# Designing a minibinder against a dinitrogenase iron-molybdenum cofactor biosynthesis domain-containing protein

The target, from Oceanospirillales, possibly one domain of the full protein: MTRDTFQFTIAFATNGGDLIDGHFGSCTQFDIYRFDSTRIEFVESRPALSVGGVEKNKVRADQLDDCQLLYVASIGGPAAAKVIRQGIHPLRDSQQTPIDQALLSLQAVVATNPPPWMAKQMGLHPRAEACA

The starting binder, 73 residues long: SLAEKIYEMLSNREDMEKFAPFAEELEDVLKNNSREEAERALEKMLKKIRIKSPEERKLLEERALEMIDEYFQ

The two are predicted to dock like this:
């Protein structure tokens, strides 16, 4: 049971659940995980909605409204802008990195030297005041 | 290493937040125009933005041209 520890929720754009091989706009699914400095937890596989037309990027970004992070093989500029505006931080890696390897590396970052915006969400000594 | 690359991507949040409003406006332009029209609109958009640094303007233009190229591929 999480009591005092914030977990990051991350979506992986994937076509098979093993590799980061999905383009944001065409992947078949978003696999959702939660992690912090000590835990990694699979949440679910969300089928990526295929509405078509001008709203596709918005619909797909809305599927991820509980996520702080999005890890994709590729993402177009318009989609990336929409994702960022919704507060979701995109990571891009075209090397078809295994999801489990990426999660271990993400965990290592937050366990050793998280960027200030992540440290703030984890409750590590940034000031408690709301500042942008 | 992968962790180092991830750290770098996580650390660029401020730059992404600066670009996102501009990219959103550019997306609207792309939806309604040909490539040539979009390129002309980009020129006007860059002139309207109060960017002090020539380096920042050049980077913004390069990223915007990549968006145009990707959209019309």
């Amino acid at each position: 049971m999480t009591r005092d520890t914030f977990q990051f929720t991350i979506a992986f754009a994937t076509n098979g659940g093993d590799l980061i091989d999905g383009h944001f706009g065409s992947c078949t699914q978003f696999d959702i995980y939660r992690f912090d400095s000590t835990r990694i937890e699979f949440v679910e596989s969300r089928p990526a909605l295929s509405v078509g037309g001008v709203e596709k990027n918005k619909v797909r970004a809305d599927q991820l409204d509980d996520c702080q992070l999005l890890y994709v093989a590729s993402i177009g500029g318009p989609a990336a802008a929409k994702v960022i505006r919704q507060g979701i931080h995109p990571l891009r890696d075209s090397q078809q990195t295994p999801i489990d390897q990426a999660l271990l590396s993400l965990q290592a970052v937050v366990a050793t030297n998280p960027p200030p915006w992540m440290a703030k969400q984890m409750g590590l000594h940034p000031r408690a005041e709301a500042c942008a | 290493s992968l962790a180092e690359k991830i750290y770098e991507m996580l650390s660029n949040r401020e730059d992404m937040e600066k670009f996102a409003p501009f990219a959103e406006e550019l997306e609207d332009v792309l939806k309604n125009n040909s490539r040539e029209e979009a390129e002309r609109a980009l020129e006007k958009m860059l002139k309207k933005i109060r960017i002090k640094s020539p380096e920042e303007r050049k980077l913004l233009e390069e990223r915007a041209l990549e968006m145009i190229d990707e959209y019309f591929q």

The site combines a largely hydrophobic target surface (Tyr71, Leu91, Leu106, Val109, Trp117) with His89 and a stretch from Gly76 to Arg85. Binder helix 1 covers the hydrophobic surface, helix 2 meets target Ile84 and His89, and helix 4 lies against target Gly77 and Pro78. None of these binders has been made or tested; all structures and binding effects are predictions.

1. What follows from leucine in place of both Ile6 and Asn12? Ile6 rests against target Tyr71, Ser105 and Leu106, while Asn12 grazes target His89. The variant ranks worse than the start and is dropped. It has no reliable placement, so contacts cannot explain the result.

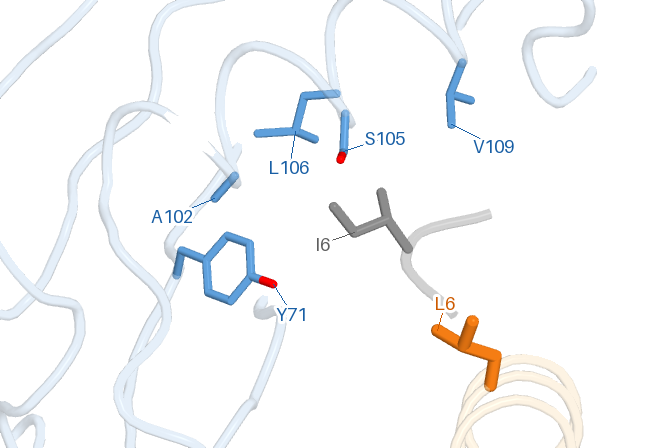
Leucine in place of Ile6, laid onto the earlier pose near target Tyr71, Ser105 and Leu106, with the old side chain gray, the new orange and the target blue. Here and below, any dashes link polar atoms that lie close in one sampled model; some don't hold up in repeat predictions, and the text doesn't count them.

2. How does the binder fare with histidine in place of Tyr7 and leucine in place of Arg63? Tyr7 touches target Val109 and Pro115; Arg63 has no steady partner. The pair is predicted to bind better and becomes the best design so far. His7 keeps those contacts and hydrogen-bonds to the backbone and side chain of target Asn113, while Leu63 covers target Gly77, Pro78 and Ala81. Either gain may outweigh the contacts that helix 2 loses.

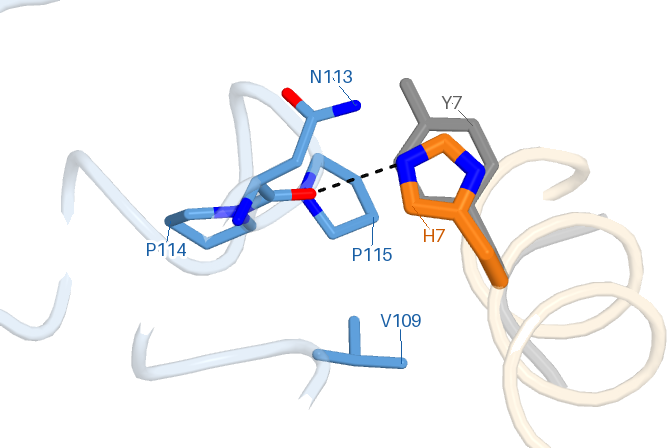
Histidine in place of Tyr7, beside target Val109, Asn113 and Pro115.

3. What about methionine in place of both Leu59 and Glu62? Leu59 meets target Ile75, Gly77 and Arg92, and Glu62 hydrogen-bonds to that glycine's backbone. The modelled interaction gets weaker, so the trial 2 design stays. Met59 reaches only target Arg92 and Met62 has no lasting contact, suggesting a looser hold on the loop.

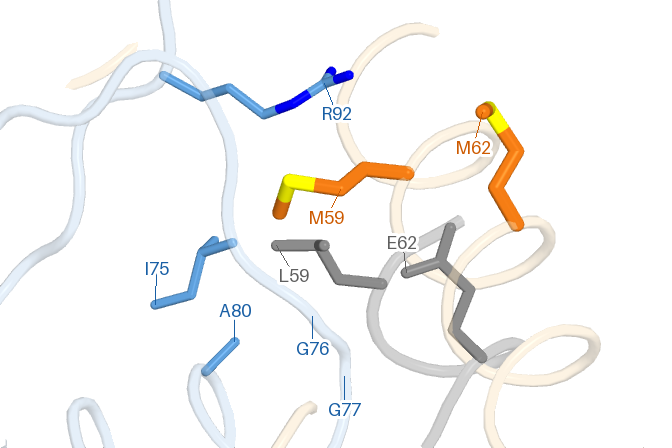
Methionine in place of Leu59 and Glu62, near target Ile75, Gly77 and Arg92.

4. What comes of glutamate in place of Leu2 and arginine in place of Met9? Leu2 touches target Thr97, Gln101 and Ser105. Met9 lies against target Leu91 and Arg92, with a backbone hydrogen bond to target His89. This ranks worse and is set aside. Arg9 gains a hydrogen bond to target Tyr71 and a salt bridge to target Asp93, but Glu2 brings like charge near that aspartate. Repulsion and lost hydrophobic packing plausibly outweigh the gains.

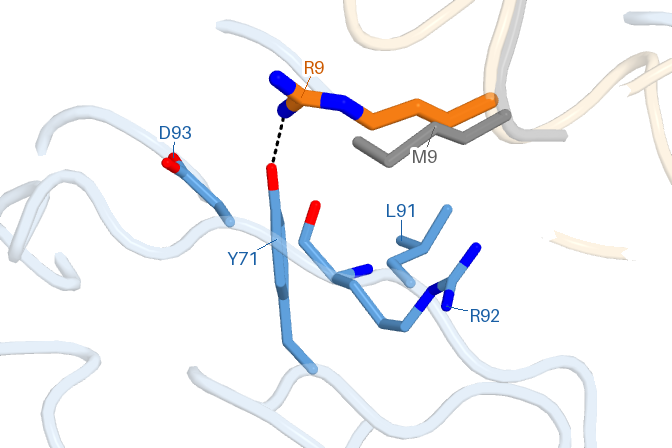
Arginine in place of Met9, with target Tyr71, Leu91, Arg92 and Asp93.

5. What happens with isoleucine in place of Ser11 and glycine in place of Arg13? Ser11 brushes target Pro115; Arg13 leans on target His89 and Trp117. Predicted binding is far worse, and neither is kept. Ile11 adds little contact, and Gly13 trades the packing for a backbone hydrogen bond to target His89. Glycine's flexibility may also unsettle helix 2.

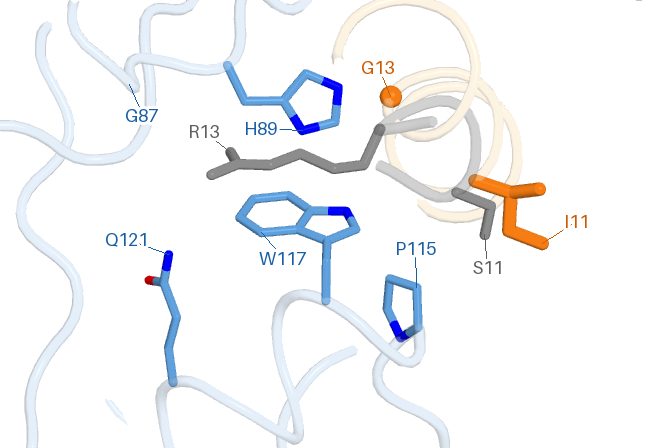
Glycine in place of Arg13 and isoleucine in place of Ser11, near target His89, Pro115 and Trp117.

6. How do glutamine in place of Leu59 and aspartate in place of Glu62 compare? Both original residues engage the target loop at Gly77. They are expected to reduce affinity, leaving trial 2 the best design so far. Neither newcomer holds a steady contact, and gains along helix 2 apparently fail to compensate.

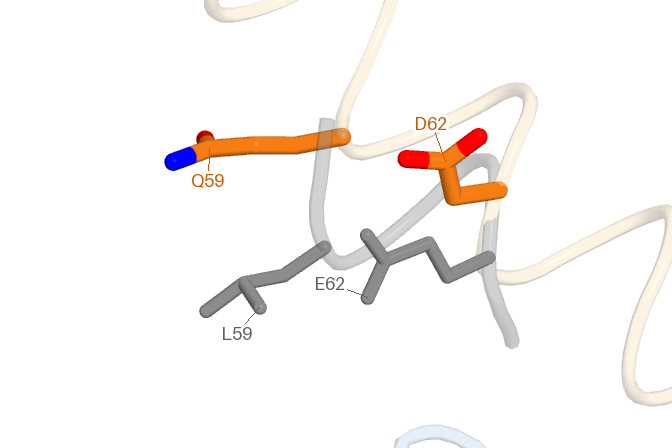
Glutamine in place of Leu59 and aspartate in place of Glu62, with the old binder laid onto the new pose.

7. What results from leucine in place of Met9 and glutamate in place of Pro21? Met9 contacts target His89, Leu91 and Arg92; Pro21 has no regular partner. The design ranks better, and both carry forward. Leu9 retains target His89 and Leu91, while binder Lys5 gains a salt bridge to target Asp93. Leucine may fit more neatly, or Glu21, which makes no steady contact, may stabilize helix 2 by replacing an internal proline.

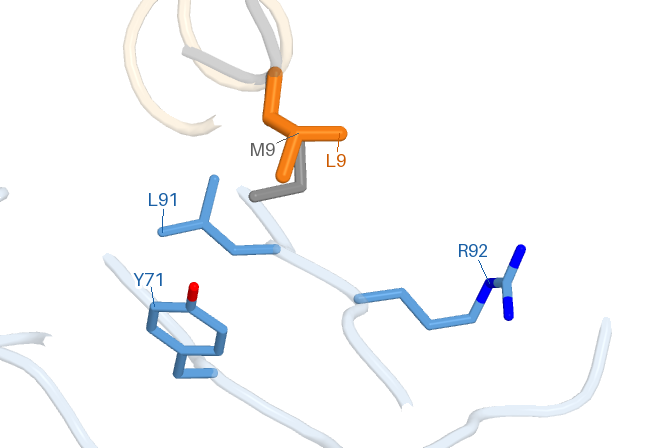
Leucine in place of Met9, beside target Tyr71, Leu91 and Arg92.

8. What of tryptophan in place of Leu10 and leucine in place of Phe19? Leu10 touches target Leu91 and Met118, and its backbone bonds to target Trp117. Phe19 covers target Gly77, Ala80 and Ala81. The variant ranks far worse and is discarded. No dependable pose emerges, though tryptophan may simply be too large here.

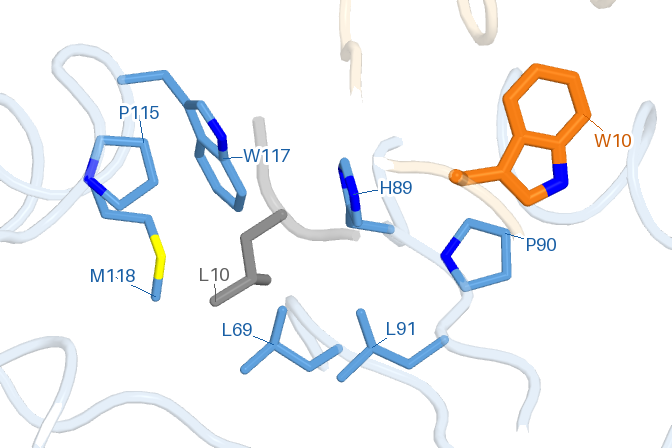
Tryptophan in place of Leu10, laid onto the earlier pose among target Leu91, Trp117 and Met118.

9. What changes with phenylalanine in place of Leu2 and aspartate in place of Lys5? Leu2 meets target Gln101 and Ser105, and Lys5 pairs with target Asp93. The modelled interaction gets much weaker, so trial 7 stands. Phe2 keeps only target Ser105 and the salt bridge disappears. As in trial 4, an acid toward this end of helix 1 may be unwelcome.

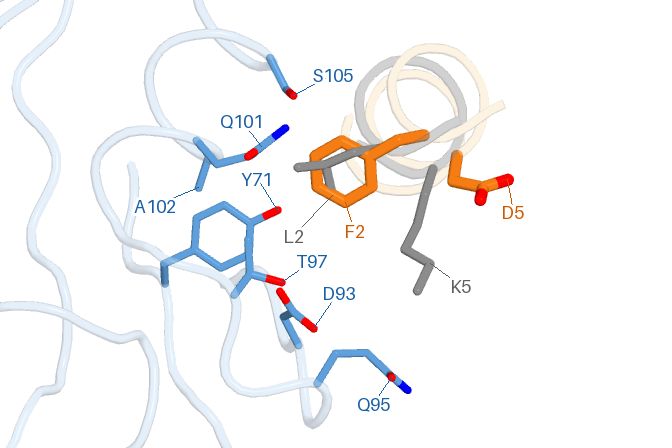
Phenylalanine in place of Leu2 and aspartate in place of Lys5, near target Asp93, Gln101 and Ser105.

10. How does aspartate in place of both Leu9 and Glu27 fare? Leu9 contacts target His89 and Leu91; Glu27 currently forms a salt bridge with target Lys82. Expected affinity drops sharply, and the pair is dropped. Asp9 adds a hydrogen bond to target His89, but the salt bridges to target Lys82 and Asp93 vanish. Placing a charge against hydrophobic target Leu91 is probably costly too.

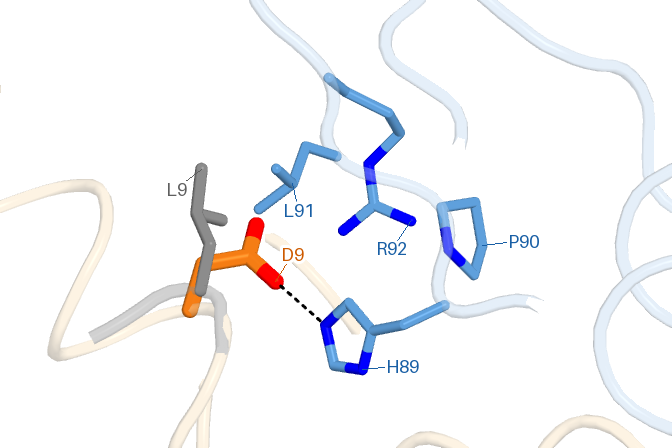
Aspartate in place of Leu9, beside target His89 and Leu91.

11. What follows from phenylalanine in place of Leu9 and tyrosine in place of Arg13? Leu9 sits against target Leu91, and Arg13 against target His89 and Trp117. This ranks far worse than the best design so far. The binder cannot be placed with confidence, so crowding by the rings is only a guess.

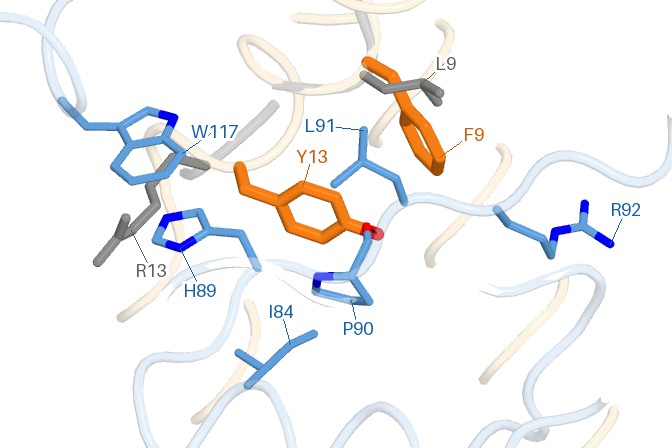
Phenylalanine in place of Leu9 and tyrosine in place of Arg13, with target His89, Leu91 and Trp117.

12. What about phenylalanine in place of Ser11 and tyrosine in place of Glu24? Ser11 skims target Pro115, and Glu24 touches target Arg85. The variant is predicted to bind far worse and is not kept. Its pose is too uncertain to show why, although losing an acid beside arginine could matter.

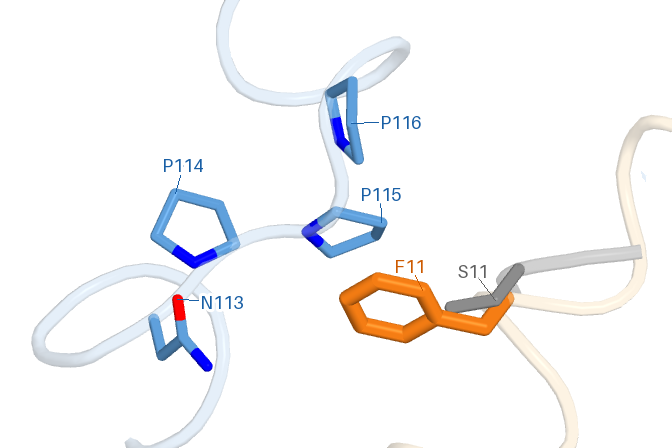
Phenylalanine in place of Ser11, near target Asn113 and Pro115.

13. What comes of tyrosine in place of Leu9 and methionine in place of Glu70? The originals touch target Leu91 and Pro78, respectively. The result ranks far worse, and trial 7 remains the best design so far. No trustworthy pose is found; together with trial 11, this hints that binder position 9 accommodates aromatic rings poorly.

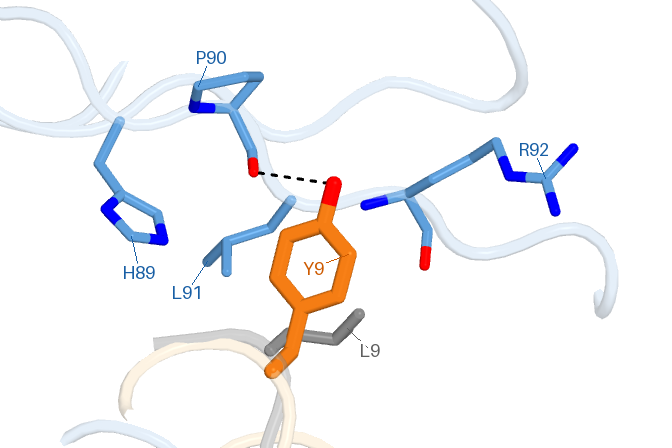
Tyrosine in place of Leu9, beside target His89, Leu91 and Arg92.

14. What happens with arginine in place of Glu27 and methionine in place of Glu66? Glu27 pairs with target Lys82, and Glu66 rests on target Pro78. The modelled interaction weakens greatly, so neither carries forward. Met66 keeps its proline contact, but Arg27 puts positive charge near the lysine, making repulsion the likelier cause.

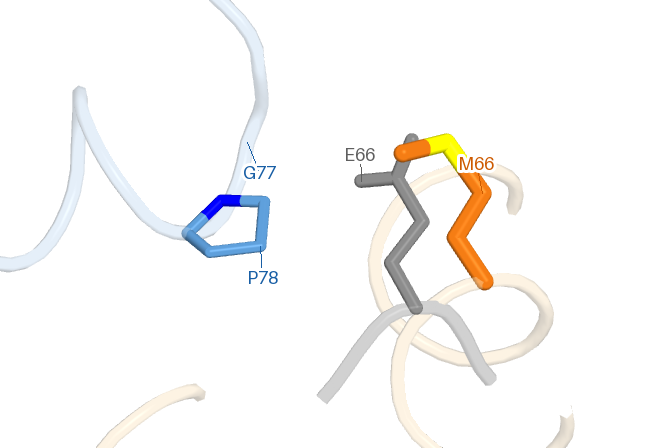
Methionine in place of Glu66, with target Gly77 and Pro78.

15. How do proline in place of Ala3 and phenylalanine in place of Ala23 compare? Ala3 scarcely reaches target Ser105 and Val109, and Ala23 grazes target Ala81. The pair is expected to enhance affinity and becomes the best design so far. Pro3 settles against target Ser105 and Phe23 against target Gly77, while binder Phe19 loses its packing. The new contacts may explain the gain, and a helix's first turn often tolerates proline.

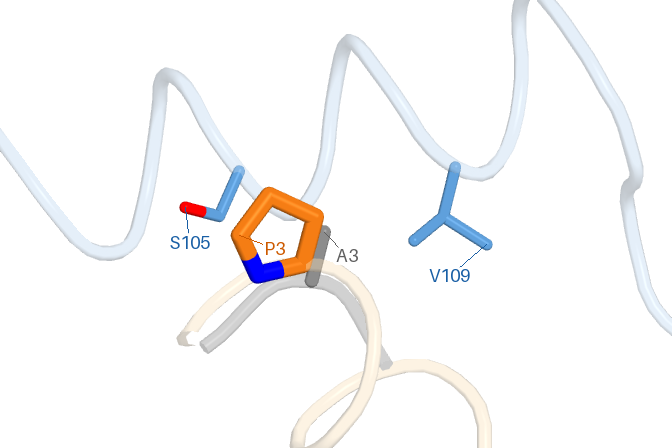
Proline in place of Ala3, beside target Ser105 and Val109.

16. What results from proline in place of Arg13 and serine in place of Phe19? Arg13 touches target His89 and Trp117 and hydrogen-bonds to the histidine; Phe19 now only brushes target Ile84. The design ranks better, and both are kept. Pro13 retains target Trp117, and Ser19 has no steady contact. Binder Ile6 gains target Val109, while binder Leu10 and Met16 gain target His89. Proline may stiffen the start of helix 2 and help its neighbours settle, though neither substitution is isolated.

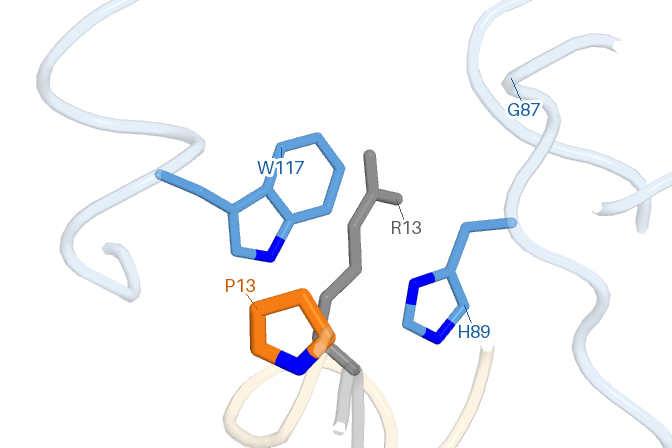
Proline in place of Arg13, near target Gly87, His89 and Trp117.

Trial 16 gives the best design overall, which ranks far better than the start and has a confidently predicted interface: SLPEKIHELLSNPEDMEKSAEFFEELEDVLKNNSREEAERALEKMLKKIRIKSPEERKLLEELALEMIDEYFQ

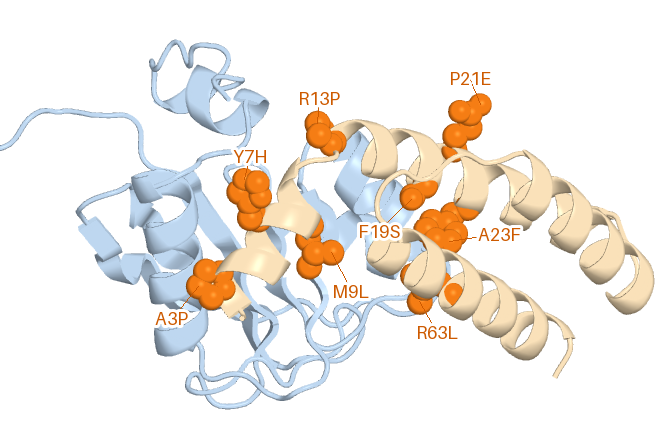
The final complex, with the target pale blue, the binder pale orange and side chains that differ from the start as orange spheres.

The predictions favor aliphatic side chains at binder positions 2, 6, 9 and 10, covering the target surface around Leu91, Ser105 and Leu106, with histidine at 7 bonding to target Asn113. They also favor proline near helix starts at binder positions 3 and 13. Binder Met16 and Ala20 cover target Ile84, and binder Glu24 pairs with target Arg85. Hydrophobic binder residues 23, 63 and 67 gather around target Gly77, while binder Leu59 meets target Arg92.

Because the substitutions come in pairs, what to avoid is less certain. On the binder, the predictions disfavor charged or aromatic residues at 9, bulky ones at 11, tryptophan at 10, acids near target Asp93, positive charge near target Lys82, and substitutions at 59 and 62 that give up their contacts.